Side-chain requirements of a nanobody against Connector enhancer of kinase suppressor of ras 1

The target is human Connector enhancer of kinase suppressor of ras 1, with the sequence: GSSGSSGMEPVETWTPGKVATWLRGLDDSLQDYPFEDWQLPGKNLLQLCPQSLEALAVRSLGHQELILGGVEQLQALSSRLQTENSGPSSG

The starting nanobody, numbered sequentially rather than by an antibody scheme, is: QVQLVESGGGLVQAGDSLRLSCAASGRTDSIISIGWFRQAPGKERERVASILIVFDGKDYADSVKGRFTISRDNAKRTLYLQMNTLKPEDTAVYYCAALGPYGRWYWGQGTQVTVSS

The two are predicted to dock like this:
Amino acid sequence: GSSGSSGMEPVETWTPGKVATWLRGLDDSLQDYPFEDWQLPGKNLLQLCPQSLEALAVRSLGHQELILGGVEQLQALSSRLQTENSGPSSG
Amino acid sequence: QVQLVESGGGLVQAGDSLRLSCAASGRTDSIISIGWFRQAPGKERERVASILIVFDGKDYADSVKGRFTISRDNAKRTLYLQMNTLKPEDTAVYYCAALGPYGRWYWGQGTQVTVSS
């Protein structure tokens, strides 16, 4: 059956505010990054890589691993929800 | 470490267009985001338009969507704001601002835009 969580919006549609909130929740070691000021929308969150994190001044390999690992898990969760709850849009 | 100098402000009539420029110098290769903010008398400073550099991602305040266009010329280290169909409500001091790598904002001195009816 359906669940109440089926209304979770796709990550690629997340506003920069939602992205910043999500980044804040990853790990306390990331507290000093100005995520709220990045204005990073969900579509670009999904495009993060070591090179773009360097450009955002995230230079610690451990911090990059925390962020990229979080994004990978987010992508995996989003994929499962789409196969259970989503169908093709009208065409 | 980053210096920003705005130009192009002035007095115009409602419906006119105006283009603002912002010359950036110093350590500009580490800027994370660059944009335009404005502050009208008695109001808080608000973001008007910005570019997230790494993705060339442009974002606009709802009040200016469709009327204003942000752009940059990387070779000249210059940021632009094309403001079309100006309204008296657009009257403000416009600031160029850049976000540096450690969360510090660098601000220009501002340029006055006054739109008369």

All structures and binding outcomes described here are computed predictions, not measurements.

With Phe55Tyr + Gly103Phe in place, predicted binding falls sharply. In the starting binder, Phe55 of CDR2 rests against target Leu40, Asn44, Gln47, Leu48 and Ser52, while Gly103 of CDR3 grazes target Pro34. The variant has no reliable pose. Either the added hydroxyl or the new ring may be hard to accommodate, and the start remains the running best.

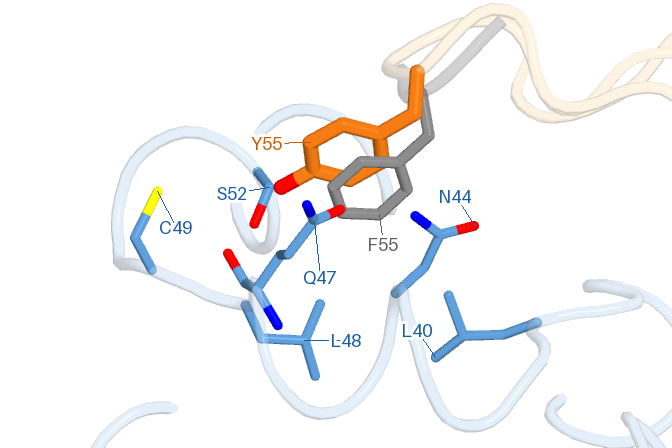
Phe55Tyr overlaid on the earlier pose near target Leu40, Asn44 and Leu48, with the old side chain gray, the new one orange and target residues blue. These views use one predicted model apiece and draw its polar contacts as dashes; only those that persist from model to model count as bonds in the text.

The predicted verdict on Ile32Leu is reduced binding. Both isomers pack against target Leu56 from CDR1, so the contacts do not explain the loss. Isoleucine stays.

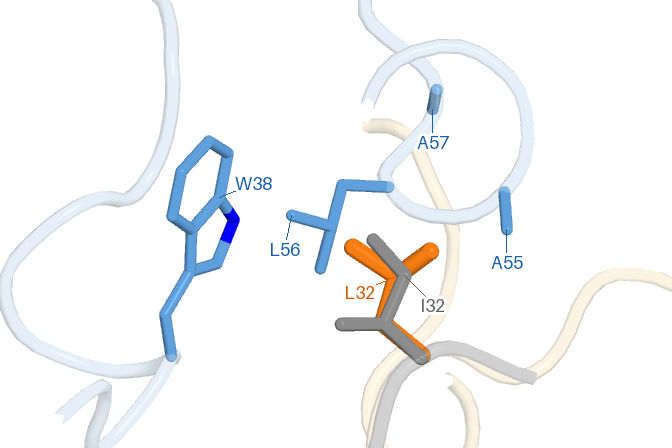
Ile32Leu near target Trp38, Ala55 and Leu56.

Asp59Tyr renders the binder neither more nor less potent in the prediction. Asp59 of CDR2 only brushes target Gln39, whereas tyrosine packs against it. The site appears to have room for a ring without rewarding it, and the mutation is not kept.

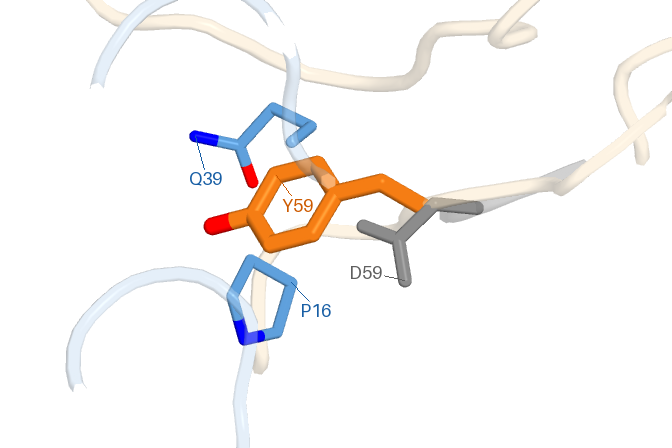
Asp59Tyr beside target Pro16 and Gln39.

With Gly103Ser, the modelled complex seems more tightly bound. Where glycine hardly reaches target Pro34, serine packs against it and forms a hydrogen bond to the backbone of target Asp32. Binder Leu52 also gains contact with target Leu56. A small polar side chain appears to suit this target loop, and the design becomes the running best.

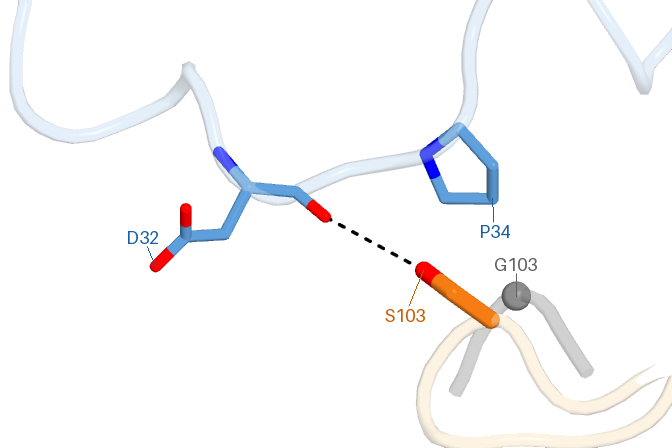
Gly103Ser beside target Asp32 and Pro34.

When Ser50Asn is introduced, the predicted complex is much weaker. Either residue at this CDR2 position makes only glancing contact with target Gln39, which leaves the loss unexplained. Serine is retained.

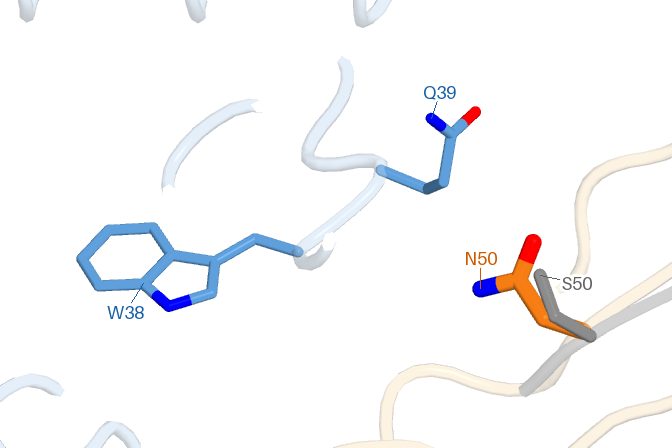
Ser50Asn near target Trp38 and Gln39.

With Leu52Ile + Ser103Glu in place, computed binding falls. Isoleucine keeps the CDR2 contacts with target Trp38, Leu40 and Leu56. Glutamate still meets target Pro34 but loses the backbone bond to target Asp32, and may be unwelcome near that acidic residue. Elsewhere, binder Val54 leaves target Leu56, while binder Ser33 gains a hydrogen bond to the target Trp38 backbone, and binder Ser50 and Asp59 settle against target Gln39 and Pro16, respectively. These gains do not compensate, and both mutations are dropped.

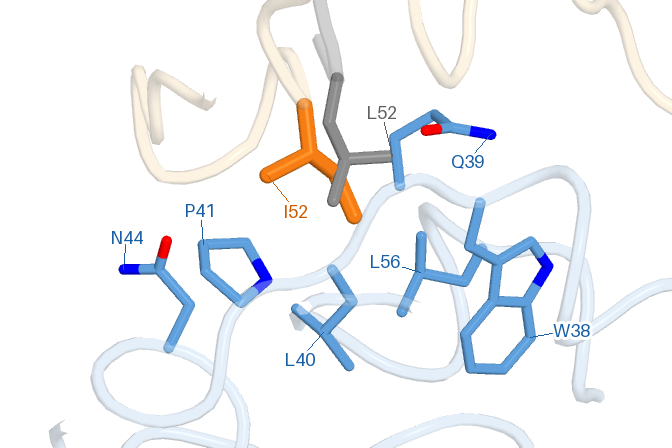
Leu52Ile near target Trp38, Leu40 and Leu56.

The modelled verdict on Asp59Asn + Leu99Thr is greatly reduced binding. In the running best, Leu99 of CDR3 lies against target Pro34 and Asp37, and Asp59 skims target Pro16 and Gln39. The variant cannot be placed with confidence. The shorter, more polar threonine may give up useful packing, although the two effects cannot be separated.

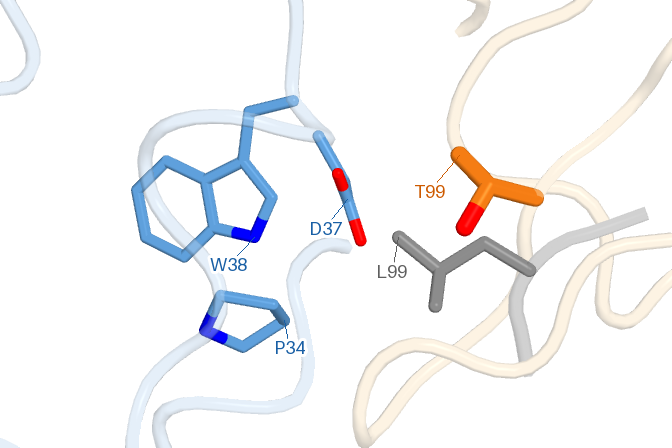
Leu99Thr near target Pro34, Asp37 and Trp38.

Val54Asn + Phe55Val renders the binder far less potent in the model. Val54 of CDR2 ordinarily covers target Ser52, Ala55 and Leu56, while Phe55 covers target Leu40, Asn44, Gln47 and Leu48. Making one polar and shrinking the other probably strips much of the nonpolar cover from this largely helical surface, and no dependable pose remains.

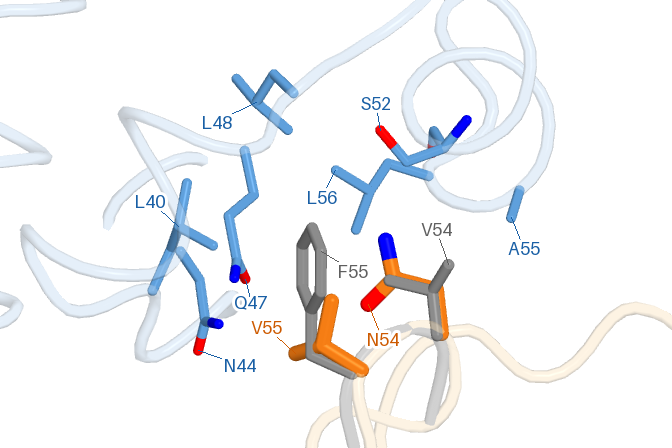
Val54Asn + Phe55Val overlaid on the earlier pose near target Leu40, Leu48, Ala55 and Leu56.

With Val54Lys + Leu99His, the predicted complex seems far more loosely bound. Lysine brings a long, charged chain to the valine's place by target Ala55 and Leu56, and histidine brings a polar ring to the leucine's place by target Pro34 and Asp37. Either could disrupt packing, but the pose is too uncertain to assign new contacts.

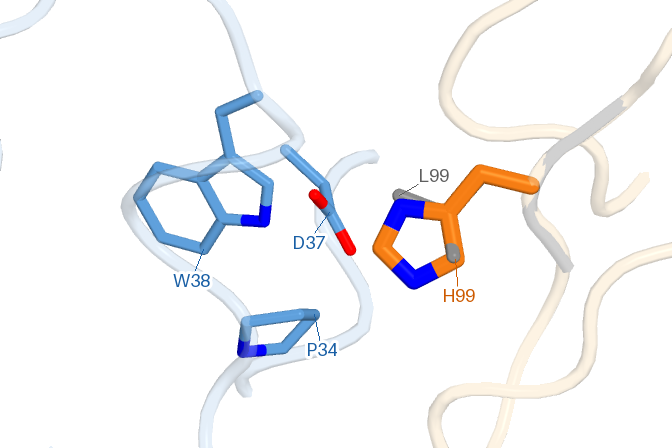
Leu99His overlaid on the earlier pose near target Pro34, Asp37 and Trp38.

When Leu52Thr is introduced, the computed complex is much weaker and has no settled pose. Leucine bridges three hydrophobic target residues, Trp38, Leu40 and Leu56. Isoleucine preserves those contacts in the earlier double mutant, so threonine is probably too small and polar for the task. Leucine stays.

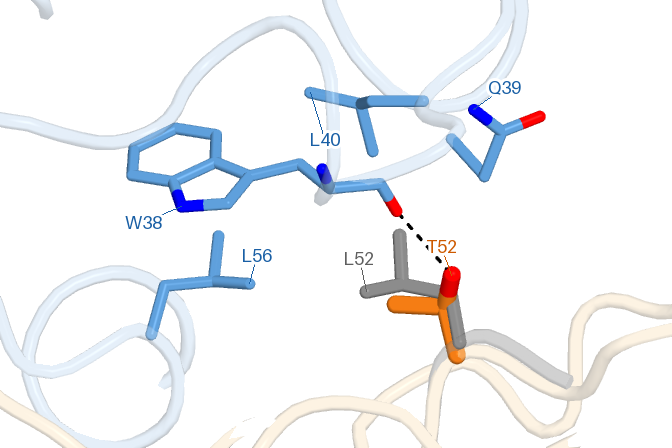
Leu52Thr near target Trp38, Leu40 and Leu56.

With Asp59Gly in place, predicted binding falls steeply. The faint contacts with target Pro16 and Gln39 disappear, as does the hydrogen bond from the binder's framework residue Arg47 to target Gln39. Position 59 may therefore matter partly through its influence on Arg47. The running best is unchanged.

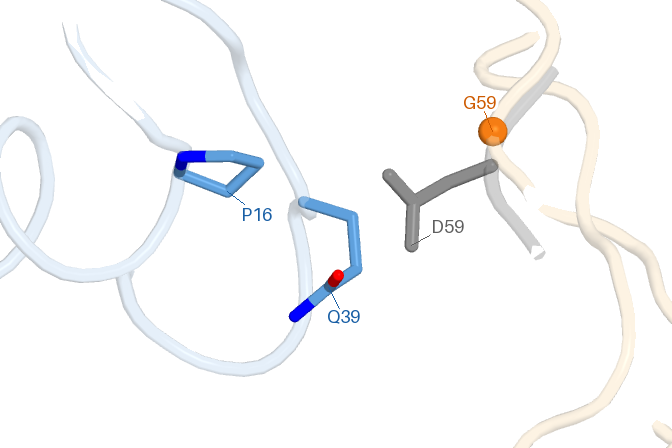
Asp59Gly near target Pro16 and Gln39.

The computed verdict on Leu99Met is greatly reduced binding. Leucine's packing against target Pro34 and Asp37 gives way to an uncertain pose. Methionine is similarly hydrophobic but unbranched and more flexible, which suggests that shape matters here. The mutation is discarded.

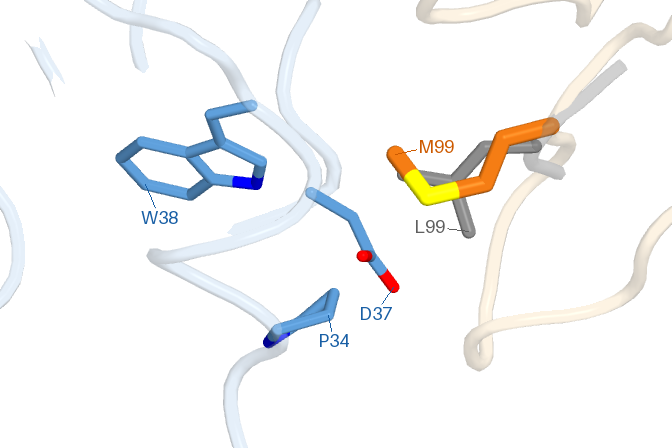
Leu99Met near target Pro34, Asp37 and Trp38.

Gly57Gln is predicted to render the binder more potent. Glycine at this CDR2 position makes no lasting contact, whereas glutamine reaches target Pro41. Its methylene groups can lie against a proline ring while its amide remains hydrated, plausibly extending the interface at little cost. This design, which also carries Gly103Ser, becomes the running best.

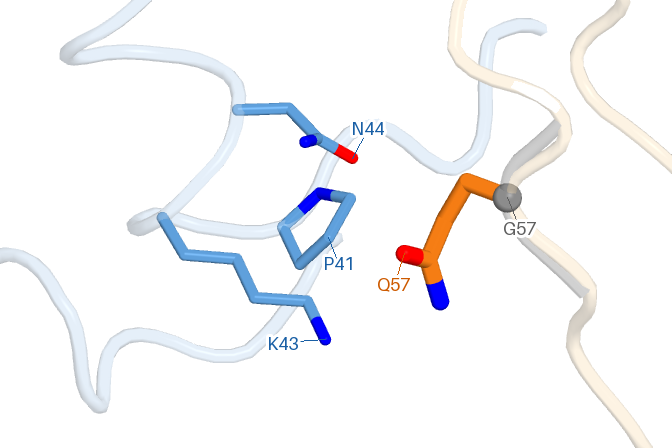
Gly57Gln beside target Pro41, Lys43 and Asn44.

With Asp59Arg, the modelled complex seems much more loosely bound. Arginine packs against target Pro16 but no longer touches target Gln39. Binder Arg47 again loses its bond to that glutamine, and binder Leu52 parts from target Leu56. Since tyrosine is tolerated, bulk alone is an unlikely cause, and the added positive charge may instead unsettle Arg47. The mutation is not kept.

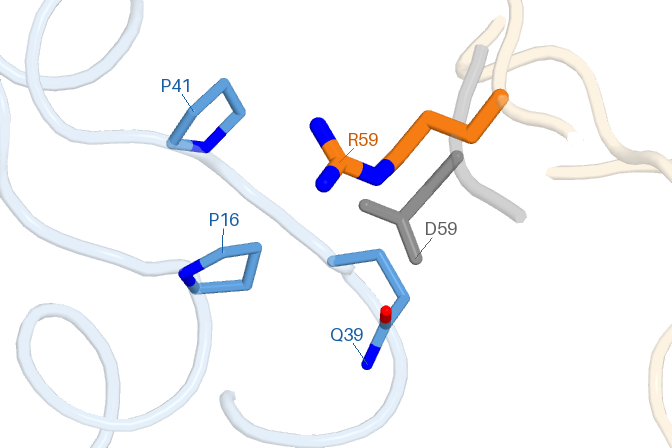
Asp59Arg near target Pro16, Gln39 and Pro41.

When Phe55Leu + Asp59Lys is introduced, the predicted complex is far weaker, with no trustworthy pose. Leucine removes the broad ring that spans target Leu40, Leu48 and their polar neighbors, while lysine puts a positive charge where aspartate brushes target Gln39. Either change could be responsible, and neither is retained.

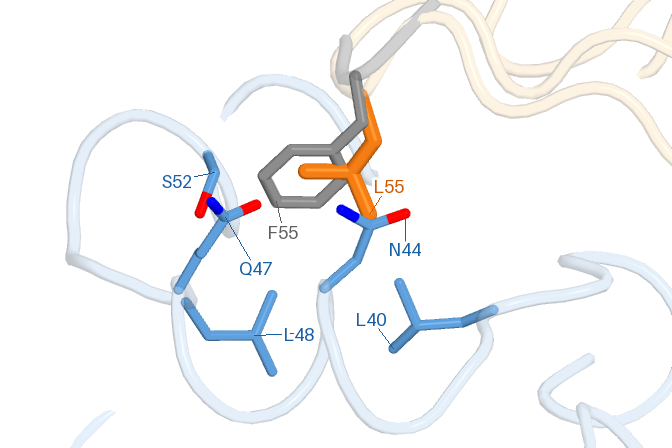
Phe55Leu overlaid on the earlier pose near target Leu40, Asn44, Gln47 and Leu48.

With Ser33Gly + Leu99Val in place, modelled binding falls sharply. Both original residues face target Asp37, Ser33 lightly from CDR1 and Leu99 more closely. Trimming both may leave this region poorly supported, but the variant yields no reliable pose to confirm it.

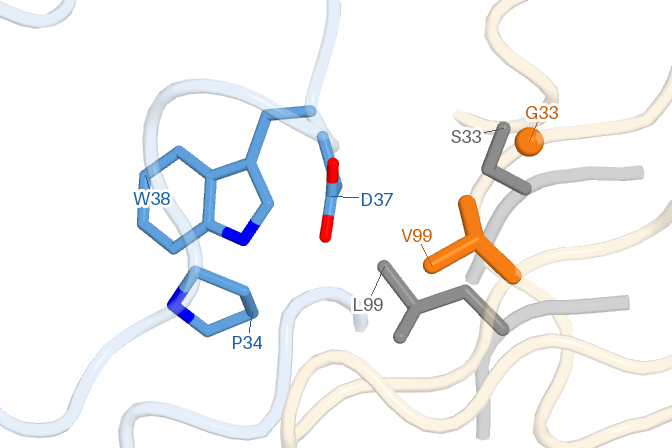
Ser33Gly + Leu99Val near target Pro34, Asp37 and Trp38.

The predicted verdict on Leu99Ile is greatly reduced binding. Isoleucine keeps the contact with target Asp37 and adds target Pro34, so lost contacts cannot account for the result. Taken with the methionine variant, it suggests that the particular branching of leucine is needed, and Leu99 stays.

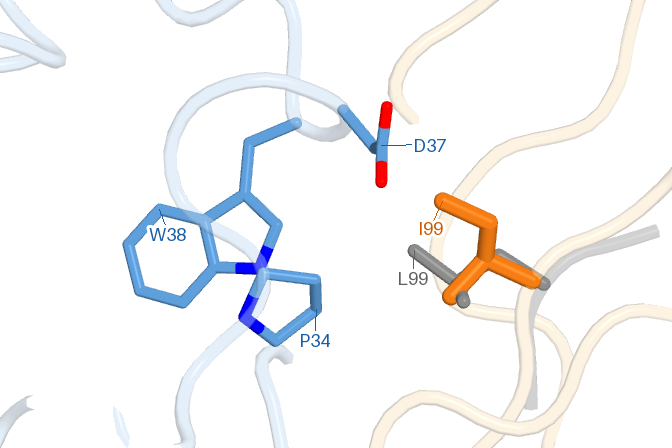
Leu99Ile beside target Pro34, Asp37 and Trp38.

Asp59Ser + Tyr102Asp renders the binder more potent in the prediction. Serine turns a marginal contact with target Gln39 into packing and a hydrogen bond, a natural pairing of hydroxyl and amide. Position 102 of CDR3 has no steady target contact before or after, and binder Ser103 loses its bond to the target Asp32 backbone. The new bond is a plausible source of the gain, but neither mutation is tested alone. Both enter the running best.

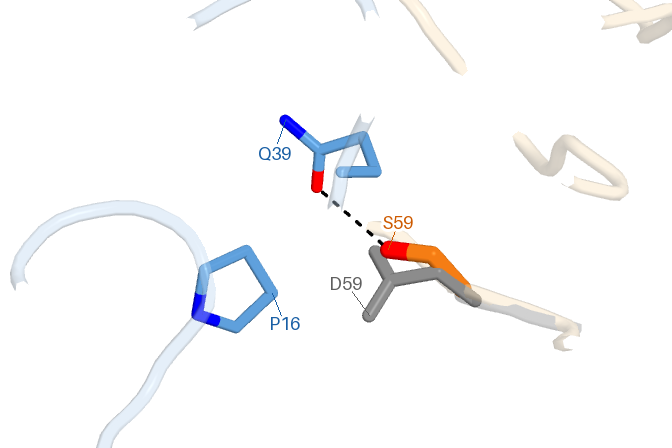
Asp59Ser beside target Pro16 and Gln39.

With Ile32Trp + Leu52Arg, the computed complex seems far more loosely bound. Both original side chains rest on target Leu56, and Leu52 also meets target Trp38 and Leu40. A bulky indole and a charged arginine probably fit this hydrophobic patch poorly, although their separate effects are unknown. No convincing pose emerges, and both are dropped.

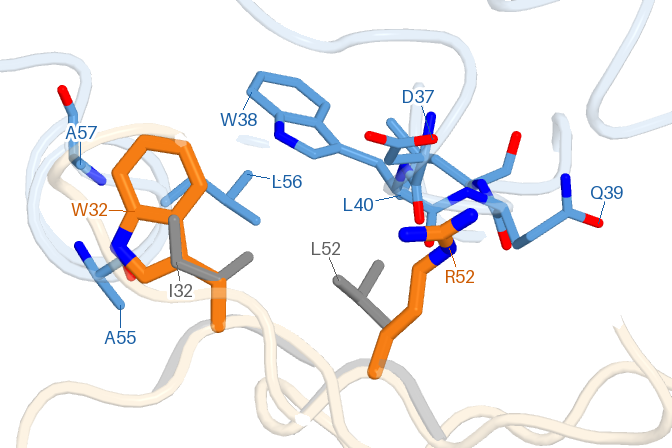
Ile32Trp + Leu52Arg overlaid on the earlier pose near target Trp38, Leu40 and Leu56.

The best design overall carries Gly57Gln + Asp59Ser + Tyr102Asp + Gly103Ser. It has a confidently modelled interface and is predicted to bind far better than the start. Its sequence is: QVQLVESGGGLVQAGDSLRLSCAASGRTDSIISIGWFRQAPGKERERVASILIVFDQKSYADSVKGRFTISRDNAKRTLYLQMNTLKPEDTAVYYCAALGPDSRWYWGQGTQVTVSS

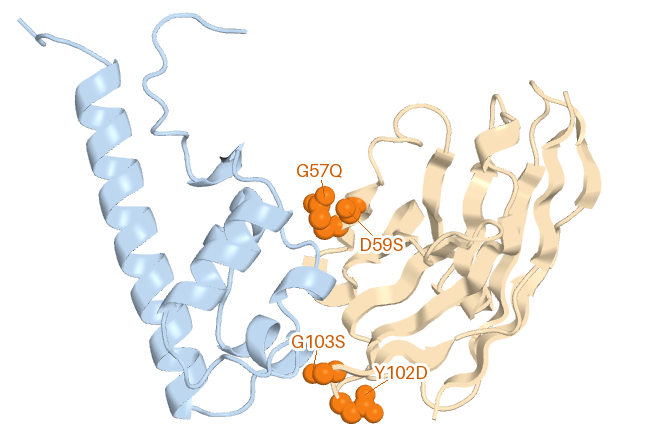
The whole final complex, with the target pale blue, the binder pale orange and the side chains that differ from the start as orange spheres.

The predictions favor preserving a nonpolar core, in which binder Ile32, Leu52, Val54 and Phe55 together cover target Trp38, Leu40, Leu48, Ala55 and Leu56. The evidence is direct for positions 32 and 52, whereas 54 and 55 are changed only in pairs. They also favor Leu99 and Ser50, and the hydrogen bonds from binder Arg47 to target Gln39 and from binder Trp105 to target Asp37 persist in the best design. Around this core, the preferred additions are neutral and polar: glutamine at binder position 57 against target Pro41 and Asn44, serine at 103 against target Pro34, and serine at 59, accompanied by Asp102, bonding to target Gln39. The predictions argue against polar or charged residues in the core, glycine or a positive charge at 59, and even conservative replacements at 32, 50 and 99.